Student: The target is an HxlR family DNA-binding transcriptional regulator from Actinomycetes: MSDYEKVCLIRGDQGRAIRALLDRVADKWSLLVIATLHDTRLRFTDLQRTVPGISQRMLTRTLGHLAEDGLVTRTSYPEVPPRVEYELTPKARTLLPHAIALADWAVQNIDSAASEPRDEDHGVRGTARRDDA

The starting antibody Fv is: VH: QVQLVQSGAEVKKPGASVKVSCKAFGYIFTDYWMHWVRQAPGQGLEWVGWIIVTIGITNYAQKFQGRVTMTRDTSISTAYMELSRLRSDDTAVYYCARLDILFLALDIWGQGTMVTVSS VL: DIQMTQSPSSVSASVGDRVTIACRASESIDGYLNWYQQRPGKAPQLLIYAASLLHSGVPSRFSGSGSGTDFTLTINSLQPEDFATYYCQQNLRPPLTFGGGTKLEIK

Structure prediction before any mutation:
Amino acid sequence: MSDYEKVCLIRGDQGRAIRALLDRVADKWSLLVIATLHDTRLRFTDLQRTVPGISQRMLTRTLGHLAEDGLVTRTSYPEVPPRVEYELTPKARTLLPHAIALADWAVQNIDSAASEPRDEDHGVRGTARRDDA
Amino acid sequence: QVQLVQSGAEVKKPGASVKVSCKAFGYIFTDYWMHWVRQAPGQGLEWVGWIIVTIGITNYAQKFQGRVTMTRDTSISTAYMELSRLRSDDTAVYYCARLDILFLALDIWGQGTMVTVSS
Amino acid sequence: DIQMTQSPSSVSASVGDRVTIACRASESIDGYLNWYQQRPGKAPQLLIYAASLLHSGVPSRFSGSGSGTDFTLTINSLQPEDFATYYCQQNLRPPLTFGGGTKLEIK
């Protein structure tokens, strides 16, 4: 696909679909859910307990968006009561390394004058270097 | 300071069990998963399994299934690995390592615990 | 299980040399590959994640490349502290297998 054709896709009706998918990469809750499901499948309640700070309402909404975008699969097992599990689709597995690369770029390019240091559980890049001297 | 501090070296007889502890400092323990990796003397690294710290769900390599149990106590930020029915080929250094879920990498490792199994 | 094969198993090199270490997966792992450095008597340390991204504090003389099945770690202008054993690891799916390691020795 030529560079020109790629630009046209971003600006047209397909561009809206592409931007919606990119919003999932930038969305905190979507990224955390995808990462949490990377190499396991989890029930809703287990997923909620694993993703720090996510409310039931937000998790329901996040999973709905991810399912609509083809990034998670919901599977219902015929038990009493029914067991429902979520797992990544192959599409999501191909997306995740790109999301990681974007997060890495963001950490490397955070302006230390623009934000305050905070404890970062996702490595020491940028945040450790934000200490004022 | 972010670090993982493991319990001291153990010497065990074949057939015994060993329980290694791994205490986390300087970060929110429940925000990460914990992996266990071992290294026999002069050998490479071998993945034992992981535990999702918040909910206690585990995943073990097939060769350890039925002999390994991974647990944690979130009140003291400590993960545990217990290996039972020890054999001489279980002699190794056992490491805990924290998984950064956002980057999918073992970014902090404990110092290792030598477990020696001999008659 | 995904098998990870590293080559060479050892290499002798001098300070200032360029060294390349190969890692091959038995099936495609996309970019789900990490590199660890282990100095003698020490725990492993994360060096590279997602095939090519440097962990915080890792010198720019280290680089990783590859996708699919074939990956490389390159060290430009080797330094005394780089003499260690290097491991690749796939993290696409359990069991999270490691390569056999490459020991980098001073010539």
């Amino acid at each position: 696909m030529s560079d020109y054709e790629k630009v046209c896709l971003i600006r047209g009706d397909q561009g809206r679909a592409i931007r919606a998918l990119l919003d999932r990469v930038a969305d905190k809750w979507s990224l955390l859910v995808i990462a949490t499901l990377h190499d396991t499948r989890l029930r809703f309640t287990d997923l909620q307990r694993t993703v720090p700070g996510i409310s039931q309402r937000m998790l329901t909404r996040t999973l709905g968006h991810l399912a609509e975008d083809g990034l998670v699969t919901r599977t219902s097992y015929p038990e009493v009561p029914p067991r429902v599990e979520y797992e990544l689709t192959p599409k999501a597995r191909t997306l995740l390394p790109h999301a990681i690369a974007l997060a890495d770029w963001a950490v490397q390019n955070i302006d230390s004058a623009a934000s305050e240091p905070r404890d970062e559980d996702h490595g020491v890049r940028g945040t450790a270097r934000r200490d004022d001297a | 300071q972010v670090q993982l501090v493991q319990s001291g070296a153990e010497v065990k007889k074949p057939g015994a069990s060993v329980k290694v502890s791994c205490k986390a400092f300087g970060y929110i323990f429940t925000d990460y998963w914990m992996h266990w990796v071992r290294q026999a003397p002069g050998q490479g690294l071998e993945w034992v399994g992981w535990i999702i710290v918040t909910i206690g769900i585990t995943n073990y390599a097939q060769k350890f299934q039925g002999r390994v149990t991974m647990t944690r106590d979130t009140s003291i930020s400590t993960a545990y690995m217990e290996l039972s029915r020890l054999r001489s080929d279980d002699t190794a250094v056992y490491y805990c390592a924290r998984l950064d879920i956002l980057f999918l990498a073992l970014d902090i490792w404990g110092q290792g615990t030598m477990v020696t199994v001999s008659s | 299980d995904i098998q990870m094969t590293q080559s060479p198993s050892s290499v002798s090199a001098s300070v200032g040399d360029r060294v390349t270490i190969a890692c091959r997966a038995s099936e495609s792992i996309d970019g789900y590959l990490n590199w660890y450095q282990q100095r003698p008597g020490k725990a492993p340390q994360l060096l590279i994640y997602a095939a090519s991204l440097l962990h915080s504090g890792v010198p720019s003389r280290f680089s990783g490349s590859g996708s699919g099945t074939d990956f490389t770690l390159t060290i430009n202008s080797l330094q005394p502290e780089d003499f260690a054993t290097y491991y690749c690891q796939q993290n696409l799916r359990p069991p999270l297998t490691f390569g056999g390691g490459t020991k980098l020795e001073i010539k």

Tutor: Every structure and outcome here is a computed prediction, not a laboratory measurement.

Student: With H: and L: marking the binder's sequentially numbered heavy and light chains, H:Leu104 rests against the target's His38, Leu96 and Ile100. Is binding lost with H:Leu104Lys?

Tutor: Yes, predicted binding declines, and no reliable pose emerges. This largely nonpolar patch probably resists burying a charge.

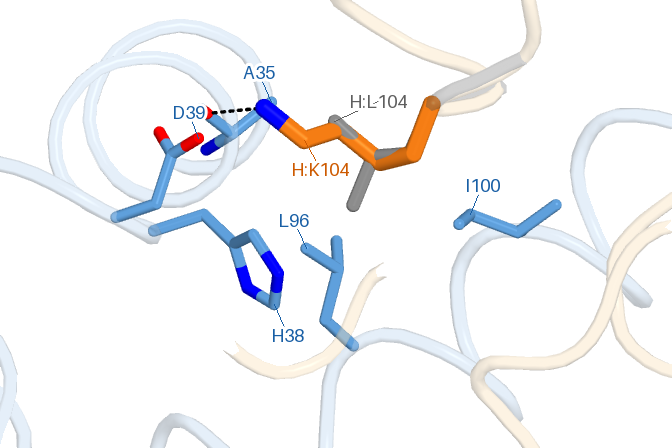
H:Leu104Lys near target His38, Leu96 and Ile100, with the old side chain gray, the new orange and target residues blue. Only one of the repeated predictions is pictured each time, with dashes for its possible hydrogen bonds; the text follows the consensus of the predictions, so the two can differ.

Student: H:Trp50 hydrogen-bonds to target Asp39 and contacts Thr40, while L:Leu92 grazes His38, Asp39 and Arg93. How would H:Trp50Asn + L:Leu92Arg change engagement?

Tutor: It weakens modelled engagement and leaves the placement uncertain. Losing tryptophan's ring may matter, but either mutation could be responsible.

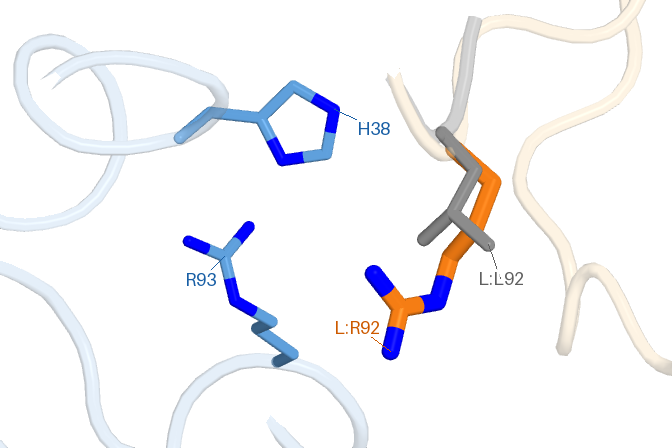
L:Leu92Arg beside target His38 and Arg93.

Student: How does H:Leu104Met + L:Leu54Gln alter the interaction? It revisits that nonpolar patch, and L:Leu54 skims target Asp104.

Tutor: The predicted interaction is diminished. Methionine keeps only His38, glutamine makes no lasting contact, and packing on target Ala103 and Asp104 thins, despite a new backbone hydrogen bond to His38. Leucine's branched shape may fit the patch better.

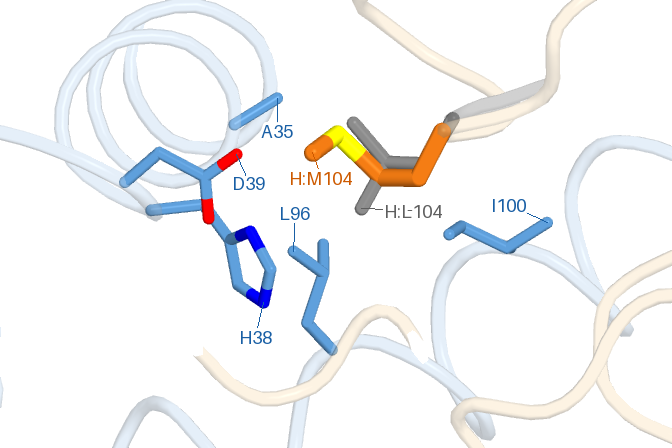
H:Leu104Met near target His38, Leu96 and Ile100.

Student: H:Ile55 lies against target Asp46 and Arg49, and H:Phe103 against Ala103 and Asp104. Is binding lost with H:Ile55Tyr + H:Phe103Tyr + L:Leu92His?

Tutor: Yes, predicted binding falls sharply. With no dependable pose, crowding by the tyrosines is only a guess.

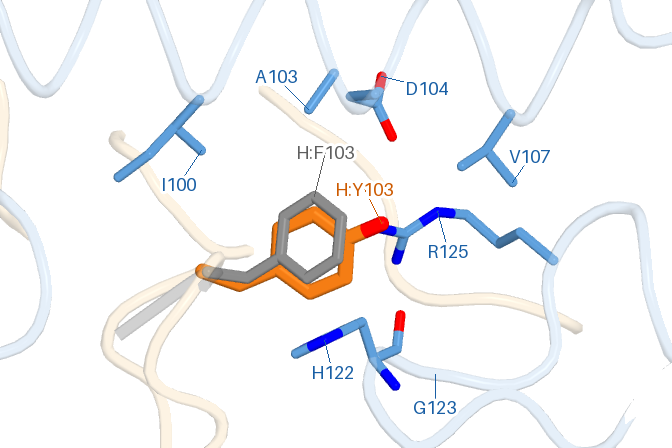
H:Phe103Tyr overlaid on the earlier pose, near target Ala103 and Asp104.

Student: H:Asp31 only brushes target Pro52. How would H:Asp31Ile change engagement?

Tutor: It greatly weakens computed engagement, with no settled pose. So faint a contact doesn't explain that; perhaps this position prefers a polar residue.

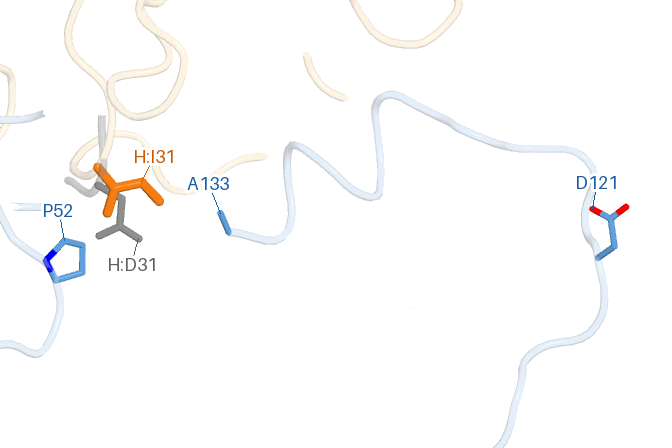
H:Asp31Ile near target Pro52.

Student: H:Trp33 sits on target Thr36. How does H:Trp33Ile + H:Phe103Tyr + L:Leu92Tyr alter the interaction?

Tutor: The predicted interaction is greatly diminished, and the binder cannot be placed confidently. H:Phe103Tyr now appears in two poor mutants, but never alone, so its share is unclear.

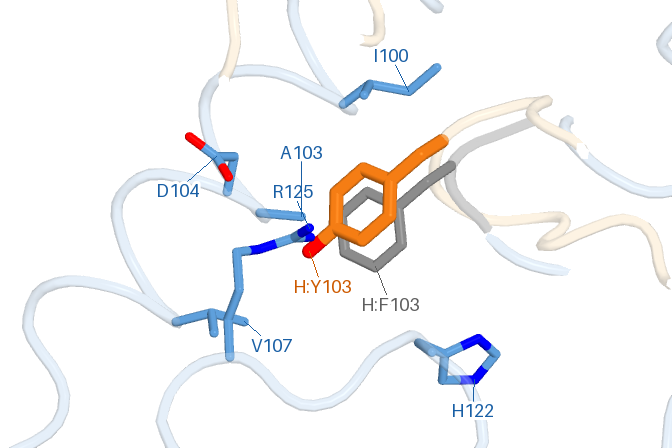
H:Phe103Tyr overlaid on the earlier pose, near target Ile100, Ala103 and Val107.

Student: Neither H:Ile28 nor H:Asp100 steadily touches the target. Is binding lost with H:Ile28Lys + H:Asp100Lys?

Tutor: No, predicted binding is roughly preserved, though H:Phe103 slips off target Ala103. Neither lysine finds a steady partner, which likely explains the tolerance. The start remains the working design.

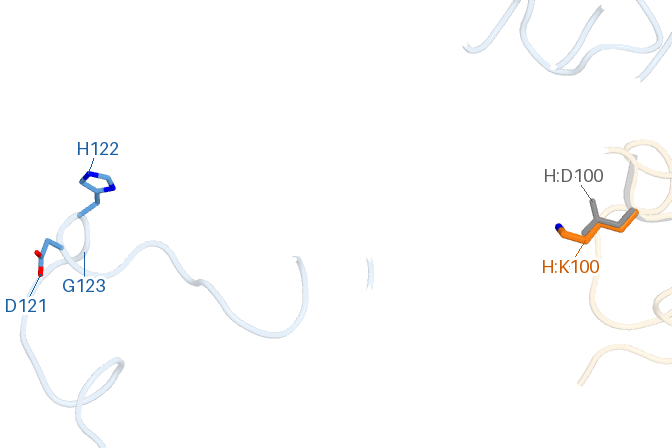
H:Asp100Lys near target Asp121 and His122.

Student: H:Leu102 contacts target Leu31, while L:Ser56 has no regular partner. How would H:Asp31His + H:Leu102Glu + L:Ser56Trp change engagement?

Tutor: Modelled engagement weakens severely, without a trustworthy pose. A carboxylate beside a nonpolar leucine is one plausible cause.

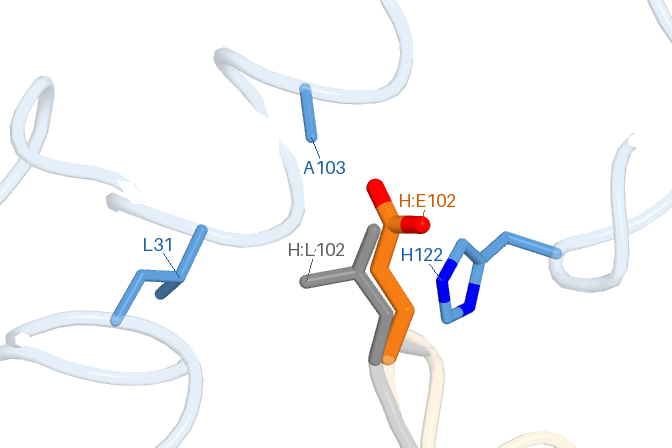
H:Leu102Glu overlaid on the earlier pose, near target Leu31 and Ala103.

Student: L:Leu96 hardly reaches target Asp39. How does L:Leu96Trp alter the interaction?

Tutor: The predicted interaction is enhanced. Tryptophan presses against Asp39 and hydrogen-bonds to it, probably because the larger ring spans the gap and offers an NH donor. This becomes the working design.

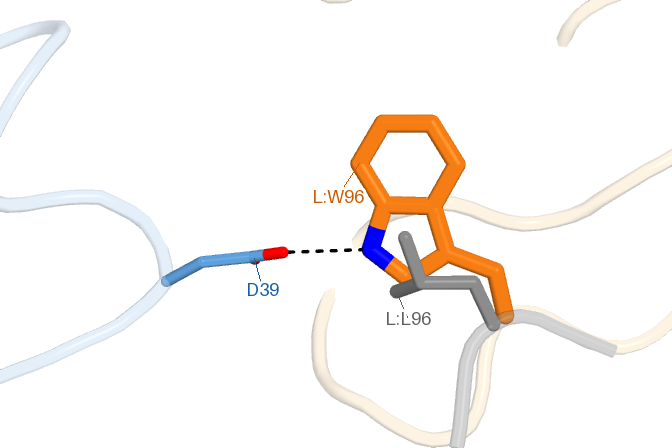
L:Leu96Trp beside target Asp39.

Student: H:Ile57 now skims target Leu42 and Asp46, and L:Pro94 rests on Asp39. Is binding lost with H:Ile57Lys + L:Pro94Ser?

Tutor: No, predicted binding improves. Lysine hydrogen-bonds to target Thr40 and the Arg41 backbone, while serine bonds to Asp39 through both backbone and side chain. This polar loop seems to reward donors, though neither mutation is isolated. Both carry forward.

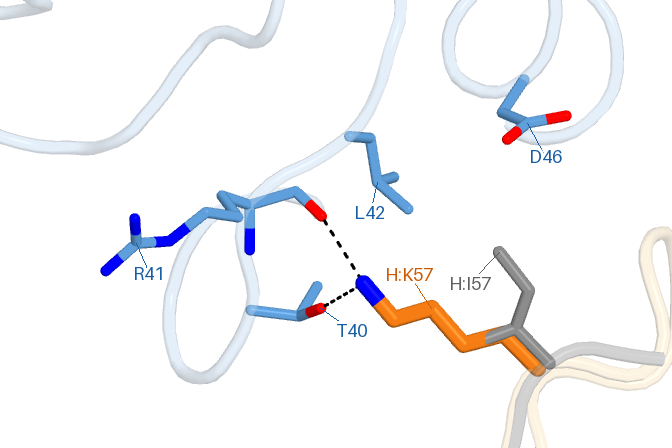
H:Ile57Lys near target Thr40 and Arg41.

Student: H:Thr54 contacts target Arg49 and hydrogen-bonds to Thr50. How would H:Asp31Asn + H:Thr54Val + H:Ile55Thr change engagement?

Tutor: It weakens predicted engagement. Asparagine settles against target Pro52, but the pose shifts: valine trades the Thr50 bond for a backbone bond to Arg49, H:Thr55 misses Asp46, and H:Lys57 loses its hydrogen bonds. Those losses probably outweigh the added packing.

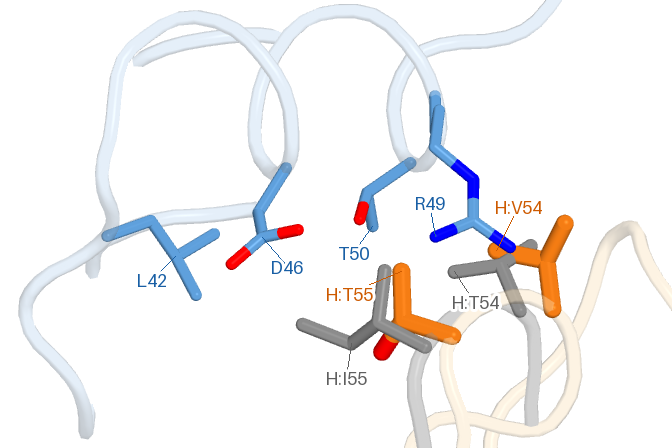
H:Thr54Val + H:Ile55Thr near target Asp46, Arg49 and Thr50.

Student: H:Leu102 now meets target Leu32, and L:Asp30 grazes Thr94. How does H:Leu102Tyr + L:Asp30Thr alter the interaction?

Tutor: The computed interaction is essentially unaltered. Tyrosine keeps Leu32, apparently an adequate substitute, while threonine only brushes target Pro97 and contacts around His38 reshuffle. Neither is kept.

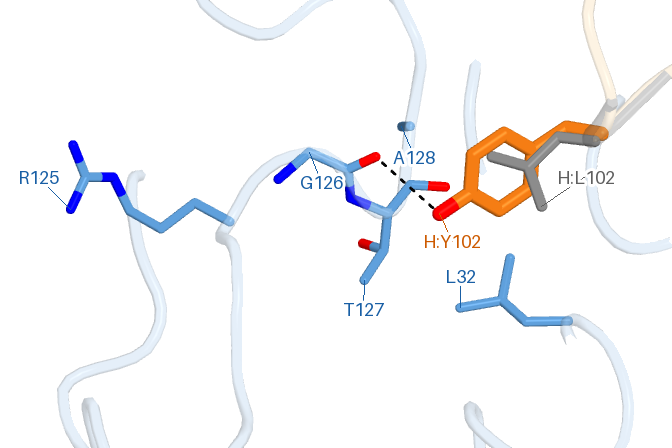
H:Leu102Tyr beside target Leu32.

Student: H:Ile52 lightly touches target Thr40, Leu42 and Thr50; L:Ser52 has no steady contact. Is binding lost with H:Ile52Arg + H:Thr54Val + L:Ser52Tyr?

Tutor: Yes, predicted binding drops steeply. Arginine bonds to the target's Thr36 backbone, but H:Trp33 loses its packing there. Valine keeps only packing on Thr50, and tyrosine scarcely reaches Ala101. The bulky arginine may be displacing its neighbour.

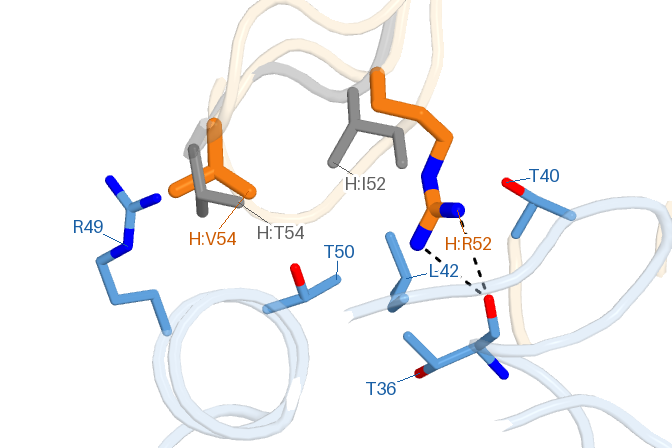
H:Ile52Arg + H:Thr54Val near target Thr36, Arg49 and Thr50.

Student: How would H:Asp31His + H:Ala105Lys + L:Asp30Ile change engagement? The aspartates graze target Pro52 and Thr94 respectively, and the alanine lacks a partner.

Tutor: It strengthens predicted engagement. Histidine lies against target Pro52, lysine forms a salt bridge with Asp131, and isoleucine covers Arg93 and Thr94. Together these likely outweigh some lost packing on Asp39 and Asp104. All three join the working design.

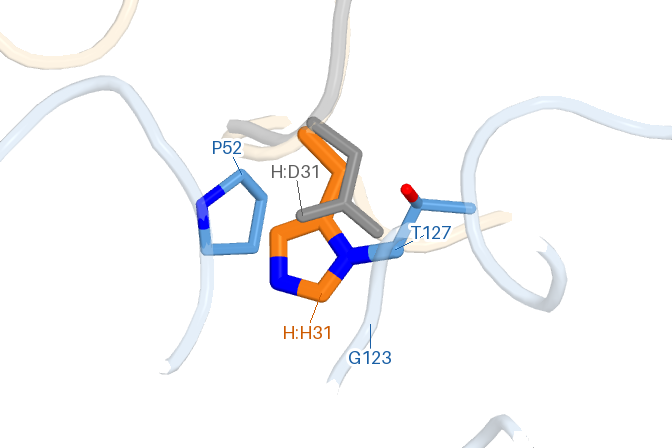
H:Asp31His near target Pro52.

Student: H:Thr54 now hydrogen-bonds to target Arg49 and Thr50, and H:Asp100 sits near the similarly charged Asp131. How does H:Thr54Val + H:Asp100Pro alter the interaction?

Tutor: The modelled interaction is about unchanged. Valine gives up those bonds, and proline makes no steady contact. Reduced repulsion and added contacts with target His38 and Asp39 may compensate. The working design stays.

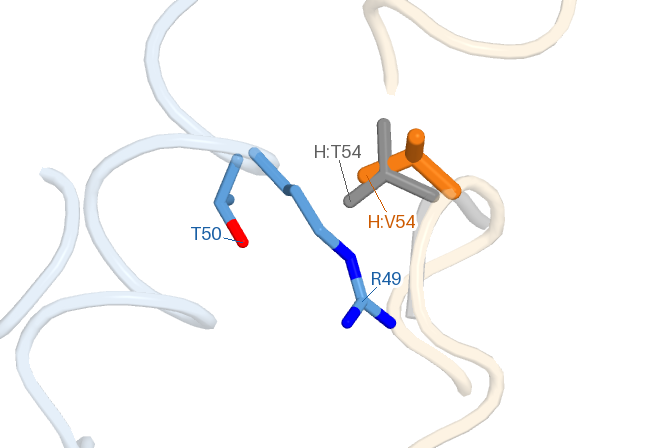
H:Thr54Val beside target Arg49 and Thr50.

Student: H:Ile55 still lies against target Asp46 and Arg49, and L:Arg93 brushes Asp39. Is binding lost with H:Ile55Gln + L:Arg93Asn?

Tutor: Yes, predicted binding declines heavily, leaving no reliable pose. Every mutant replacing H:Ile55 fares worse, suggesting its packing matters, although none changes it alone.

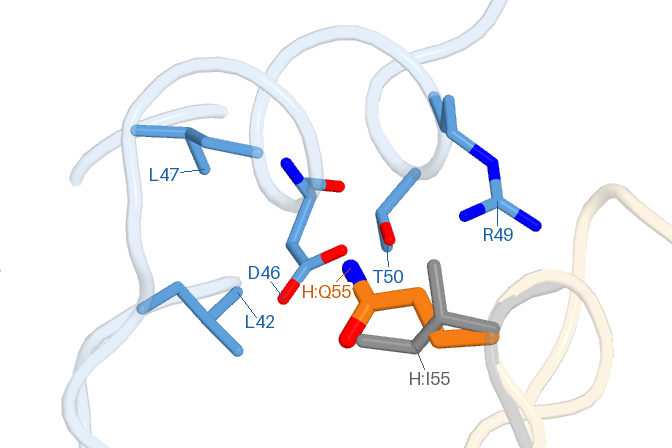
H:Ile55Gln overlaid on the earlier pose, near target Asp46 and Arg49.

Student: Which design is best overall?

Tutor: The one carrying H:Asp31His + H:Ile57Lys + H:Ala105Lys + L:Asp30Ile + L:Pro94Ser + L:Leu96Trp, which has a confident modelled interface and is predicted to bind far better than the start: VH: QVQLVQSGAEVKKPGASVKVSCKAFGYIFTHYWMHWVRQAPGQGLEWVGWIIVTIGKTNYAQKFQGRVTMTRDTSISTAYMELSRLRSDDTAVYYCARLDILFLKLDIWGQGTMVTVSS VL: DIQMTQSPSSVSASVGDRVTIACRASESIIGYLNWYQQRPGKAPQLLIYAASLLHSGVPSRFSGSGSGTDFTLTINSLQPEDFATYYCQQNLRSPWTFGGGTKLEIK

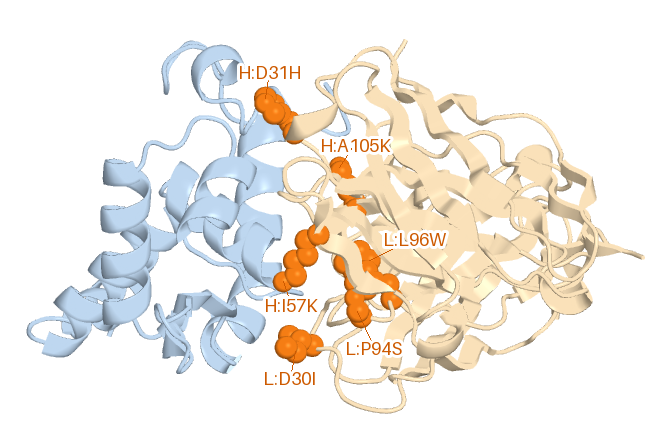
The final complex, with the target pale blue, the binder pale orange and changed side chains as orange spheres.

Student: What does this target want from a binder?

Tutor: The predictions favor nonpolar side chains against its helices: H:Ile101, H:Leu102, H:Phe103 and H:Leu104, flanked by H:Trp33, H:Ile55, L:Tyr32, L:Tyr49 and L:Leu53. At the target's Asp39 to Arg41 loop, they favor hydrogen-bond donors: H:Trp50, H:Lys57, L:Ser94 and, most clearly, L:Trp96. As a group, H:His31 and L:Ile30 for packing and H:Lys105 opposite target Asp131 also help.

They disfavor lysine at H:104 and isoleucine at H:31. Less certainly, since these come in combinations, they argue against glutamate at H:102, arginine at H:52, and replacing H:Trp33, H:Trp50, H:Ile55 or H:Phe103.